Side-chain swaps in a nanobody designed against an IS66 Orf2-like protein

The target was an IS66 Orf2-like protein from Planctomycetia, possibly a single domain of it: MIALTGSLRVFVCTQPADMRRSFDGLCGMAQNLMKQDPLSGHLFLFRNRNRDRLKILYWNNDGLVIWYKRLEQGTWQVPWRAPHFLIQML

The starting nanobody, numbered sequentially along the chain rather than by an antibody scheme, was: DVQLVESGGGLVQPGGSLRLSCAASESISSWDLLAWYRQGPGEQRELVAVIFSSGSTLYADSVKGRFTISRDNAKNMVYLLMSNLRPEDTAVYYCNRLLAGPWGQGTQVTVSS

The predicted pose of the binder on its target:
């Protein structure tokens, strides 16, 4: 299978992330644990152990951004049927 | 049962423009991540653009500078403005939440001279 050139990808970390981690900590997880470039322009998704908190790390044109939300009920679900070339669990 | 209806596709010449629309059957104001996807003939579905509830956007490199995703929470709509269209943009386009399904029928965009 040839990967789609120029596509936007979503990488989901399978290991729980401590939500005290900020930019450098999450970049470290993306680089060292997931073996991906946090500056690539792709989306990196991190959940805590209870999966009620989600941080999304991404590089835009001029900086790193963290989008962060806590669910007051339920958990963040990752589409289990998504193909690995769209959403990749790492 | 959430439904998404894509529209606005059609046949267009290279260099042309189209605006795709996506109507949701429920309020989108609480939807944190919305996206447009496309699937070309014989190809796998690919992520084209993302818009966060914050208004922040990201684009696939293949469409940067040519496509603009937007959302109108009051009208319950998501849009994709496509300009400078190329034959390789030919695909069925789908909107969805980034982390959810199910899929709508999509809208066909065909770029041909």
């Amino acid at each position: 299978m040839i990967a789609l050139t120029g596509s936007l990808r979503v990488f989901v970390c399978t290991q729980p992330a401590d939500m005290r981690r900020s930019f450098d900590g999450l970049c470290g997880m993306a680089q060292n644990l997931m073996k991906q470039d946090p500056l690539s322009g792709h989306l990196f998704l991190f959940r805590n152990r209870n999966r009620d908190r989600l941080k999304i790390l991404y590089w835009n044109n001029d900086g790193l951004v963290i989008w962060y939300k806590r669910l007051e009920q339920g958990t963040w679900q990752v589409p289990w049927r998504a193909p690995h070339f769209l959403i990749q669990m790492l | 049962d959430v439904q998404l209806v894509e529209s606005g596709g059609g046949l267009v010449q290279p260099g042309g423009s189209l605006r795709l629309s996506c109507a949701a059957s429920e309020s989108i104001s609480s939807w944190d991540l919305l996206a447009w996807y496309r699937q070309g003939p014989g190809e796998q579905r690919e992520l084209v653009a993302v818009i966060f509830s914050s208004g922040s956007t990201l684009y696939a490199d293949s469409v940067k500078g040519r496509f603009t995703i937007s959302r109108d929470n009051a009208k319950n709509m998501v849009y994709l403005l496509m300009s400078n269209l190329r034959p390789e943009d030919t695909a069925v386009y789908y909107c969805n939440r980034l982390l959810a399904g199910p899929w709508g029928q999509g809208t066909q965009v065909t770029v041909s001279s």

All structures and effects here were computed, by comparing predicted interfaces, and none was measured.

The S56Y+L58F variant, built from the starting design as parent, was predicted to be a much weaker binder. In the parent's CDR2, S56 hydrogen-bonded to target Y58, while L58 lay against target L8, L43 and Y58. The new tyrosine rested on target W67 without that bond, and the phenylalanine no longer reached target L8. Binder F52 and A60 also lost contacts, suggesting that the added bulk disturbed the surrounding fit.

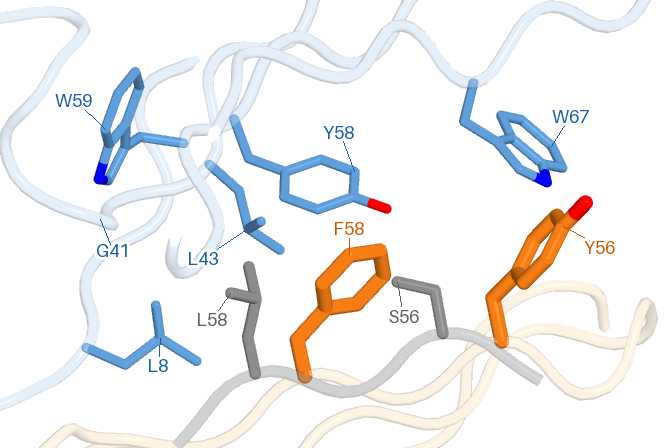
S56Y+L58F near target L8, L43, Y58 and W67, with old side chains gray, new ones orange and target residues blue. These views use one predicted model apiece and draw its polar contacts as dashes; a bond that most other predictions lack is treated as absent in the text.

With L98I+L99F, binding was expected to stay about level, and the parent was kept. In CDR3, position 98 only grazed the target with either side chain. Phenylalanine at 99 retained the leucine's contacts with target L45 and P79 and added target L54, while binder A60 slipped off target L8. This hydrophobic patch apparently had room for a ring, with no net benefit.

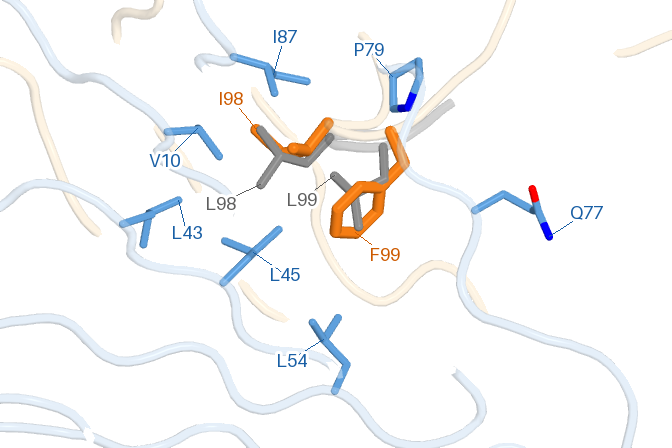
L98I+L99F beside target L45, L54, P79 and I87.

For D32T+L99A, modelled binding dropped sharply, and the binder could not be placed reliably. In CDR1, D32 had lain against target W67 and formed a salt bridge, a pairing of opposite charges, with target K69. Threonine lacked that charge, and alanine at 99 had little side chain to offer target L45 and P79. Either loss could have mattered.

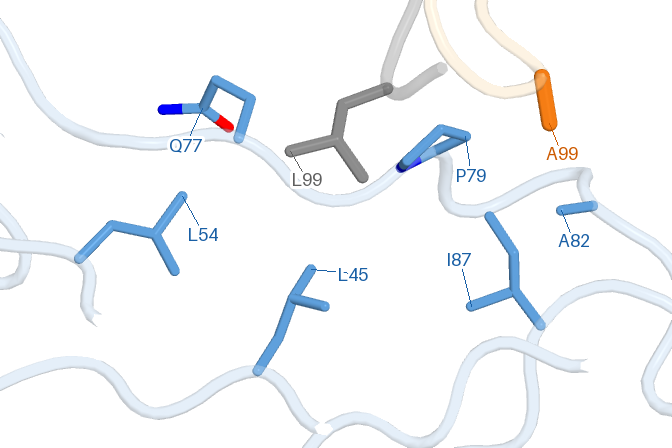
L99A near target L45 and P79, with the variant overlaid on the parent's pose.

Compared with the parent, the binder carrying Y59W+L99A showed a large loss of predicted affinity, and its position was uncertain. Binder Y59, in CDR2, had only brushed target L8. The recurrence of L99A suggested that the leucine's hydrophobic contact was valuable, although the bulky tryptophan could have done harm of its own.

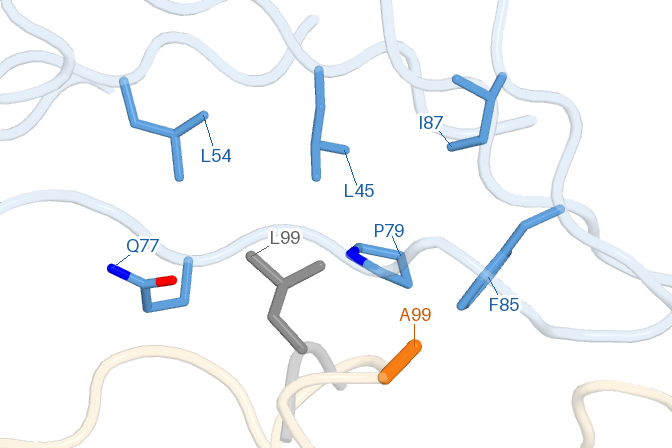
L99A with target L45, L54 and P79.

In the D32A+S56V variant, predicted binding was greatly diminished, and the nanobody sat differently on the target. The swaps removed both the salt bridge to target K69 and the hydrogen bond to target Y58. Binder A32 now touched target V78 and made a backbone hydrogen bond with Q77, while binder V56 met target L43 and Y58. The lost polar interactions, which depend on geometry, may have helped fix the original orientation.

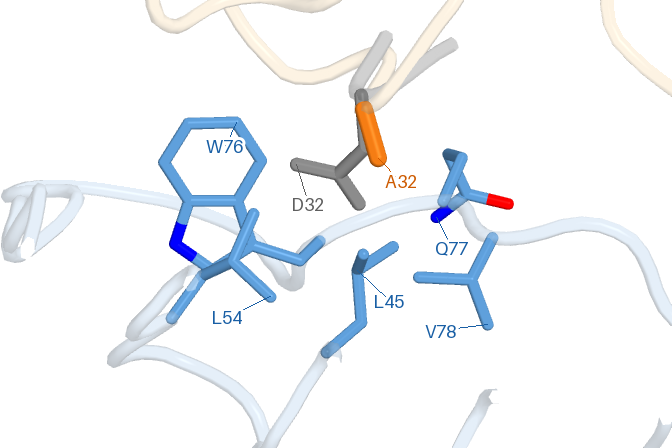
D32A near target Q77 and V78, with the parent overlaid on the variant's pose.

With S54W+L58I in place, the binder was predicted to bind less well. At CDR2 position 54, tryptophan turned a glancing contact with target W67 into a fuller one, and isoleucine at 58 kept the leucine's partners. However, binder F52 lost target I56, and binder L99 lost target P79. New packing at one spot seemed to come at the expense of packing elsewhere.

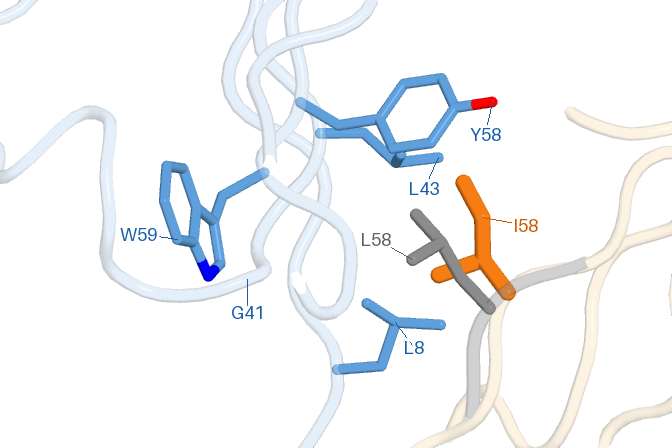
L58I among target L8, L43 and Y58.

The D32K+S56Y variant came out a far weaker binder in the prediction, with no dependable placement. Lysine put a positive charge where the binder's aspartate had paired with target K69, so repulsion was a plausible cause. Tyrosine also replaced the serine that had bonded to target Y58.

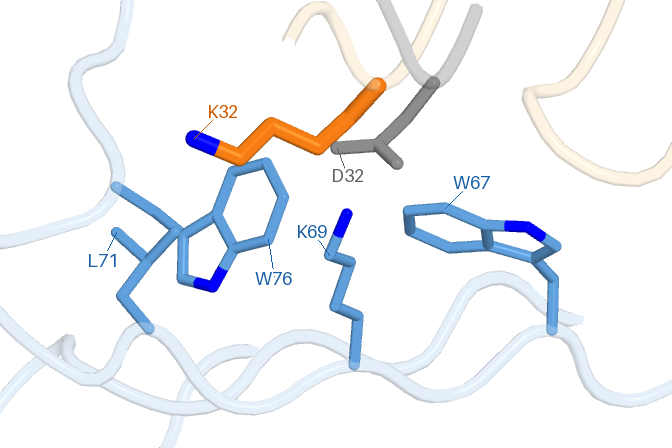
D32K beside target W67 and K69.

With V50W+S53T, binding was expected to decrease greatly, and the arrangement of the complex was left in doubt. Both CDR2 residues had made only light contact, V50 with target L8 and L43, and S53 with target W67. Light contact need not mean spare room: tryptophan may have been too large, though the extra methyl of threonine could not be excluded as a cause.

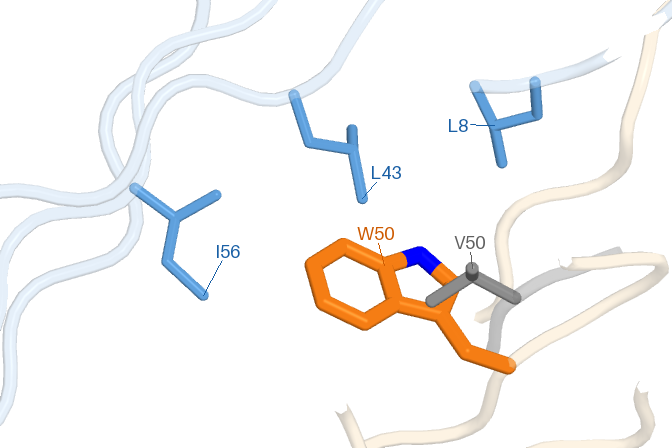
V50W near target L8, L43 and I56.

For D32W+L58F, modelled binding fell steeply, and no trustworthy complex emerged. Tryptophan could not replace the salt bridge to target K69, and phenylalanine brought a rigid ring to the site bordered by target L8, L43 and Y58. As with S56Y+L58F, giving up a polar interaction while adding aromatic bulk fared poorly.

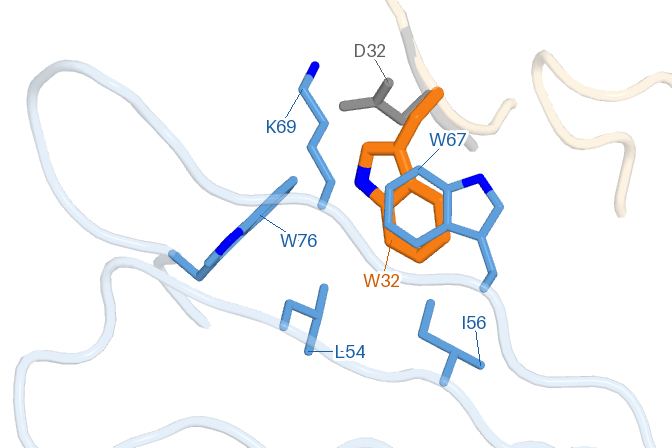
D32W near target W67 and K69, with the variant overlaid on the parent's pose.

The binder carrying L33F+L58I showed a gain in predicted affinity and became the new parent. In CDR1, L33 had touched target I56 and W67. Phenylalanine kept both and extended to target L54 and W76, covering more of this hydrophobic surface. Isoleucine at 58 retained the leucine's partners, although binder S56 lost its hydrogen bond to target Y58. The ring's wider reach was a possible explanation, but neither swap was tested alone.

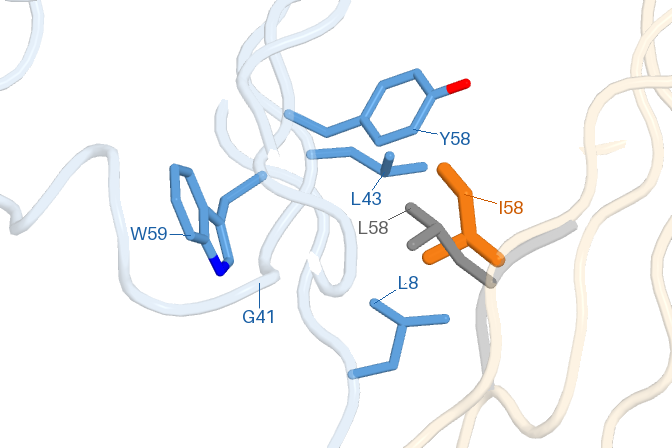
L58I against target L8, L43 and Y58.

In the F52Y variant, predicted binding was severely diminished, and the binder's placement became unreliable. The parent's F52 sat in CDR2 against target I56, Y58 and W67. As this was a single swap, the effect traced to one added hydroxyl group. It may have crowded the site, or been buried without a hydrogen-bonding partner to repay the cost of leaving water.

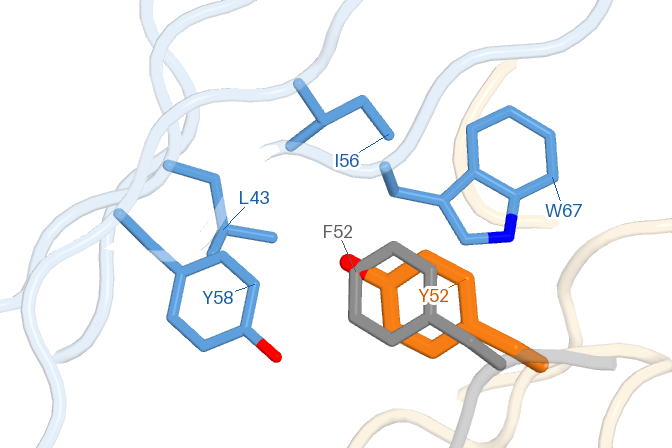
F52Y among target I56, Y58 and W67.

With F52I+I58L, the binder was expected to bind less well than the parent. Isoleucine at 52 kept target Y58 and W67 but lost target I56, while the restored leucine at 58 had the same partners as before. Binder V50 gained contact with target L43, and binder S56 recovered its hydrogen bond, yet the net effect was a loss. Isoleucine, which branches close to the backbone, may have been an awkward shape at 52.

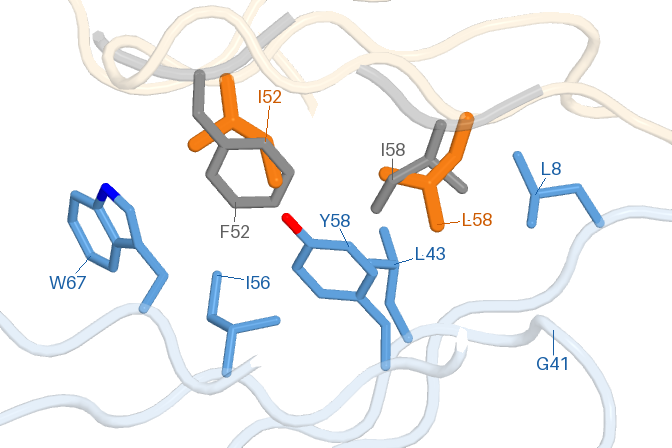
F52I+I58L with target L8, L43, I56, Y58 and W67.

The I58M+L99K variant was predicted to be much the weaker binder and could not be positioned with confidence. Methionine kept position 58 hydrophobic, though more flexible. Lysine brought a charge to the spot where binder L99 had rested on target L45. Burying that charge seemed the likelier problem, but the two swaps were not separated.

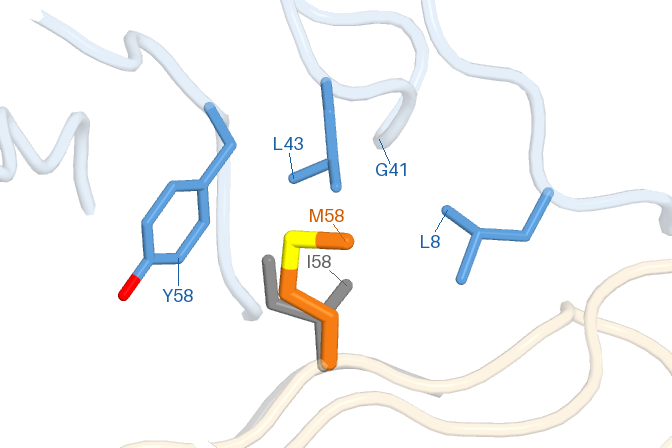
I58M near target L8, L43 and Y58, with the variant overlaid on the parent's pose.

With F33K+I58L, binding was expected to decrease sharply, and the binding mode was unresolved. Leucine at 58 had been tolerated in the starting design, so suspicion fell mainly on the lysine. Target L54, I56, W67 and W76, which had surrounded binder F33, offered no negative charge to balance it.

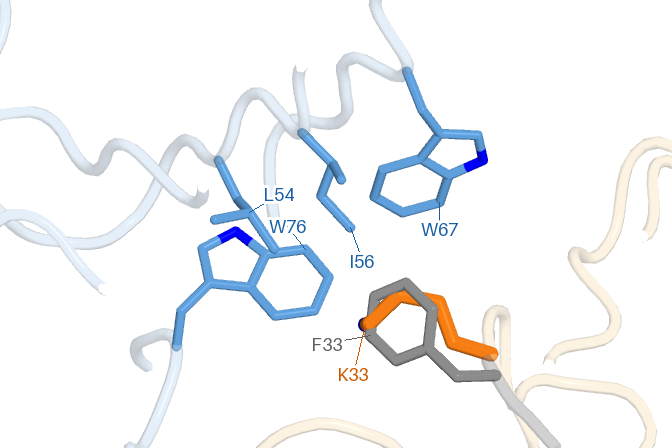
F33K among target L54, I56, W67 and W76.

For F52L+I58P, modelled binding rose, and this variant became the parent. Leucine at 52 held target Y58 and W67 while giving up I56, and proline at 58 held target L43 and Y58 while giving up L8. Meanwhile, binder S53 gained a hydrogen bond to target W67, and binder S56 regained its bond to target Y58. The smaller side chains, perhaps aided by proline's stiff backbone, may have let CDR2 settle more favorably. Since F52I+I58L had also lost target I56, that contact alone could not explain either result.

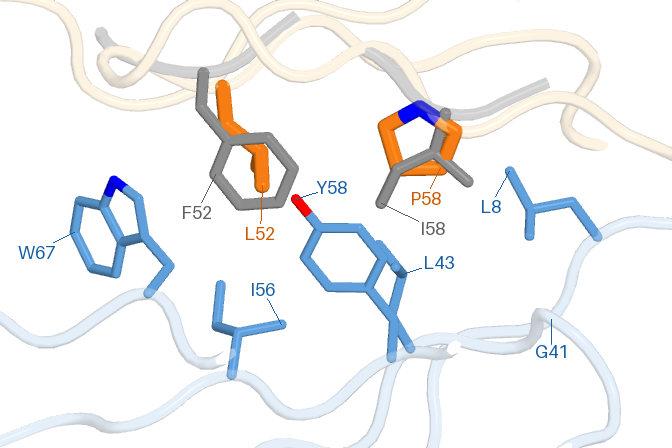
F52L+I58P with target L8, L43, I56, Y58 and W67.

The binder carrying D32E+L52P showed a large loss of predicted affinity. Glutamate preserved the salt bridge to target K69 and added a hydrogen bond to target W67, but proline at 52 left W67 and only skimmed target Y58. Binder F33 lost target L54 and W76, and binder S53 lost its hydrogen bond. New framework contacts with target F85 and L86 did not compensate. Keeping the charge pair was evidently not enough when the nearby packing gave way.

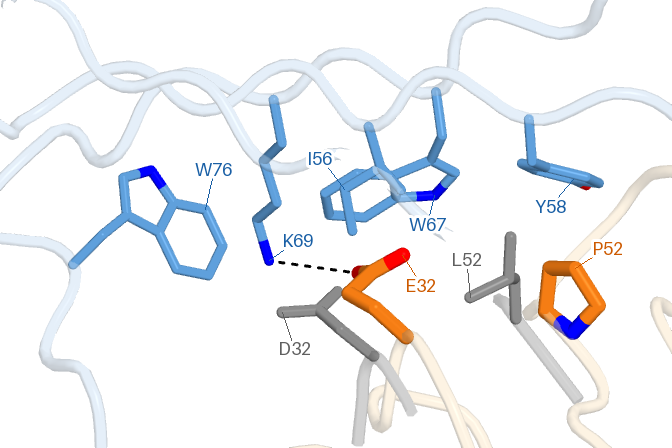
D32E+L52P beside target Y58, W67, K69 and W76.

In the A100G variant, predicted binding was enhanced, and the swap was carried into the new parent. Alanine at this CDR3 position had only grazed target F85, and glycine was similarly marginal, near target P79 and F85. These contacts did not explain the gain. Removing the methyl may have relieved crowding or freed the loop's backbone.

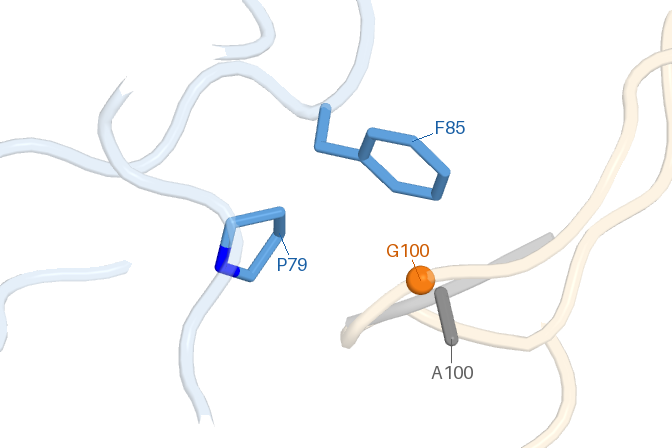
A100G near target P79 and F85.

With F33I in place, the binder was predicted to bind about as well, and the parent was kept. Isoleucine retained target I56 but lost target L54, W67 and W76. In CDR3, binder L98 gained target V10 while binder L99 lost target L45. A smaller hydrophobic residue thus sufficed here, a reason for caution in crediting the earlier gain to the ring at 33.

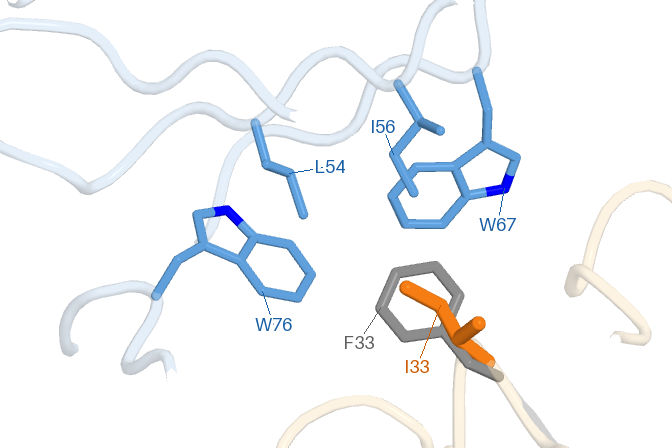
F33I among target L54, I56, W67 and W76.

The best design carried L33F+F52L+L58P+A100G relative to the start. It was predicted to bind far better than the starting nanobody, with a confidently modelled interface.

Its sequence was: DVQLVESGGGLVQPGGSLRLSCAASESISSWDFLAWYRQGPGEQRELVAVILSSGSTPYADSVKGRFTISRDNAKNMVYLLMSNLRPEDTAVYYCNRLLGGPWGQGTQVTVSS

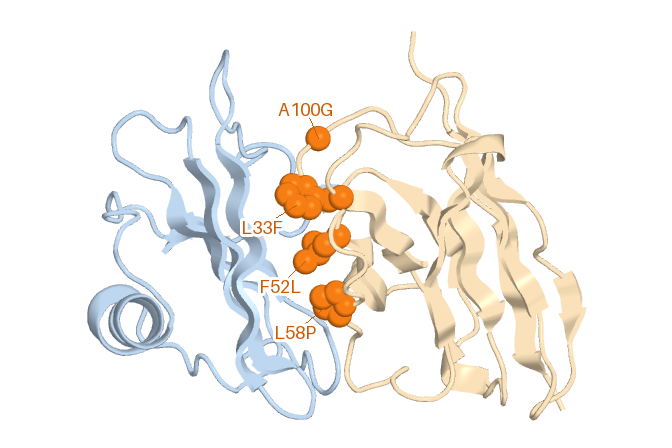
The final complex, with the target pale blue, the binder pale orange and the side chains that differ from the start as orange spheres.

The predictions favored hydrophobic side chains of the right shape on the target's strands, with a few polar interactions around them. Binder position 33 suited phenylalanine or isoleucine against target I56. Leucine at 52 with proline at 58 covered target W67, Y58 and L43, while serines at 53 and 56 hydrogen-bonded to target W67 and Y58. Position 99 suited leucine, or apparently phenylalanine, against target L45 and P79, and glycine was preferred to alanine at 100. Aspartate at 32 paired with target K69, and every variant replacing it fared much worse, though each carried another swap. The framework contributed too, with binder L47 and A60 to S62 along target G6 to L8, and binder Y37, R45 and W103 at target H84 and F85.

The clearest thing to avoid was tyrosine at binder position 52. On the weaker evidence of paired swaps, the predictions also disfavored lysine at 32, 33 or 99, alanine at 99, isoleucine or proline at 52, and large aromatic additions in CDR2.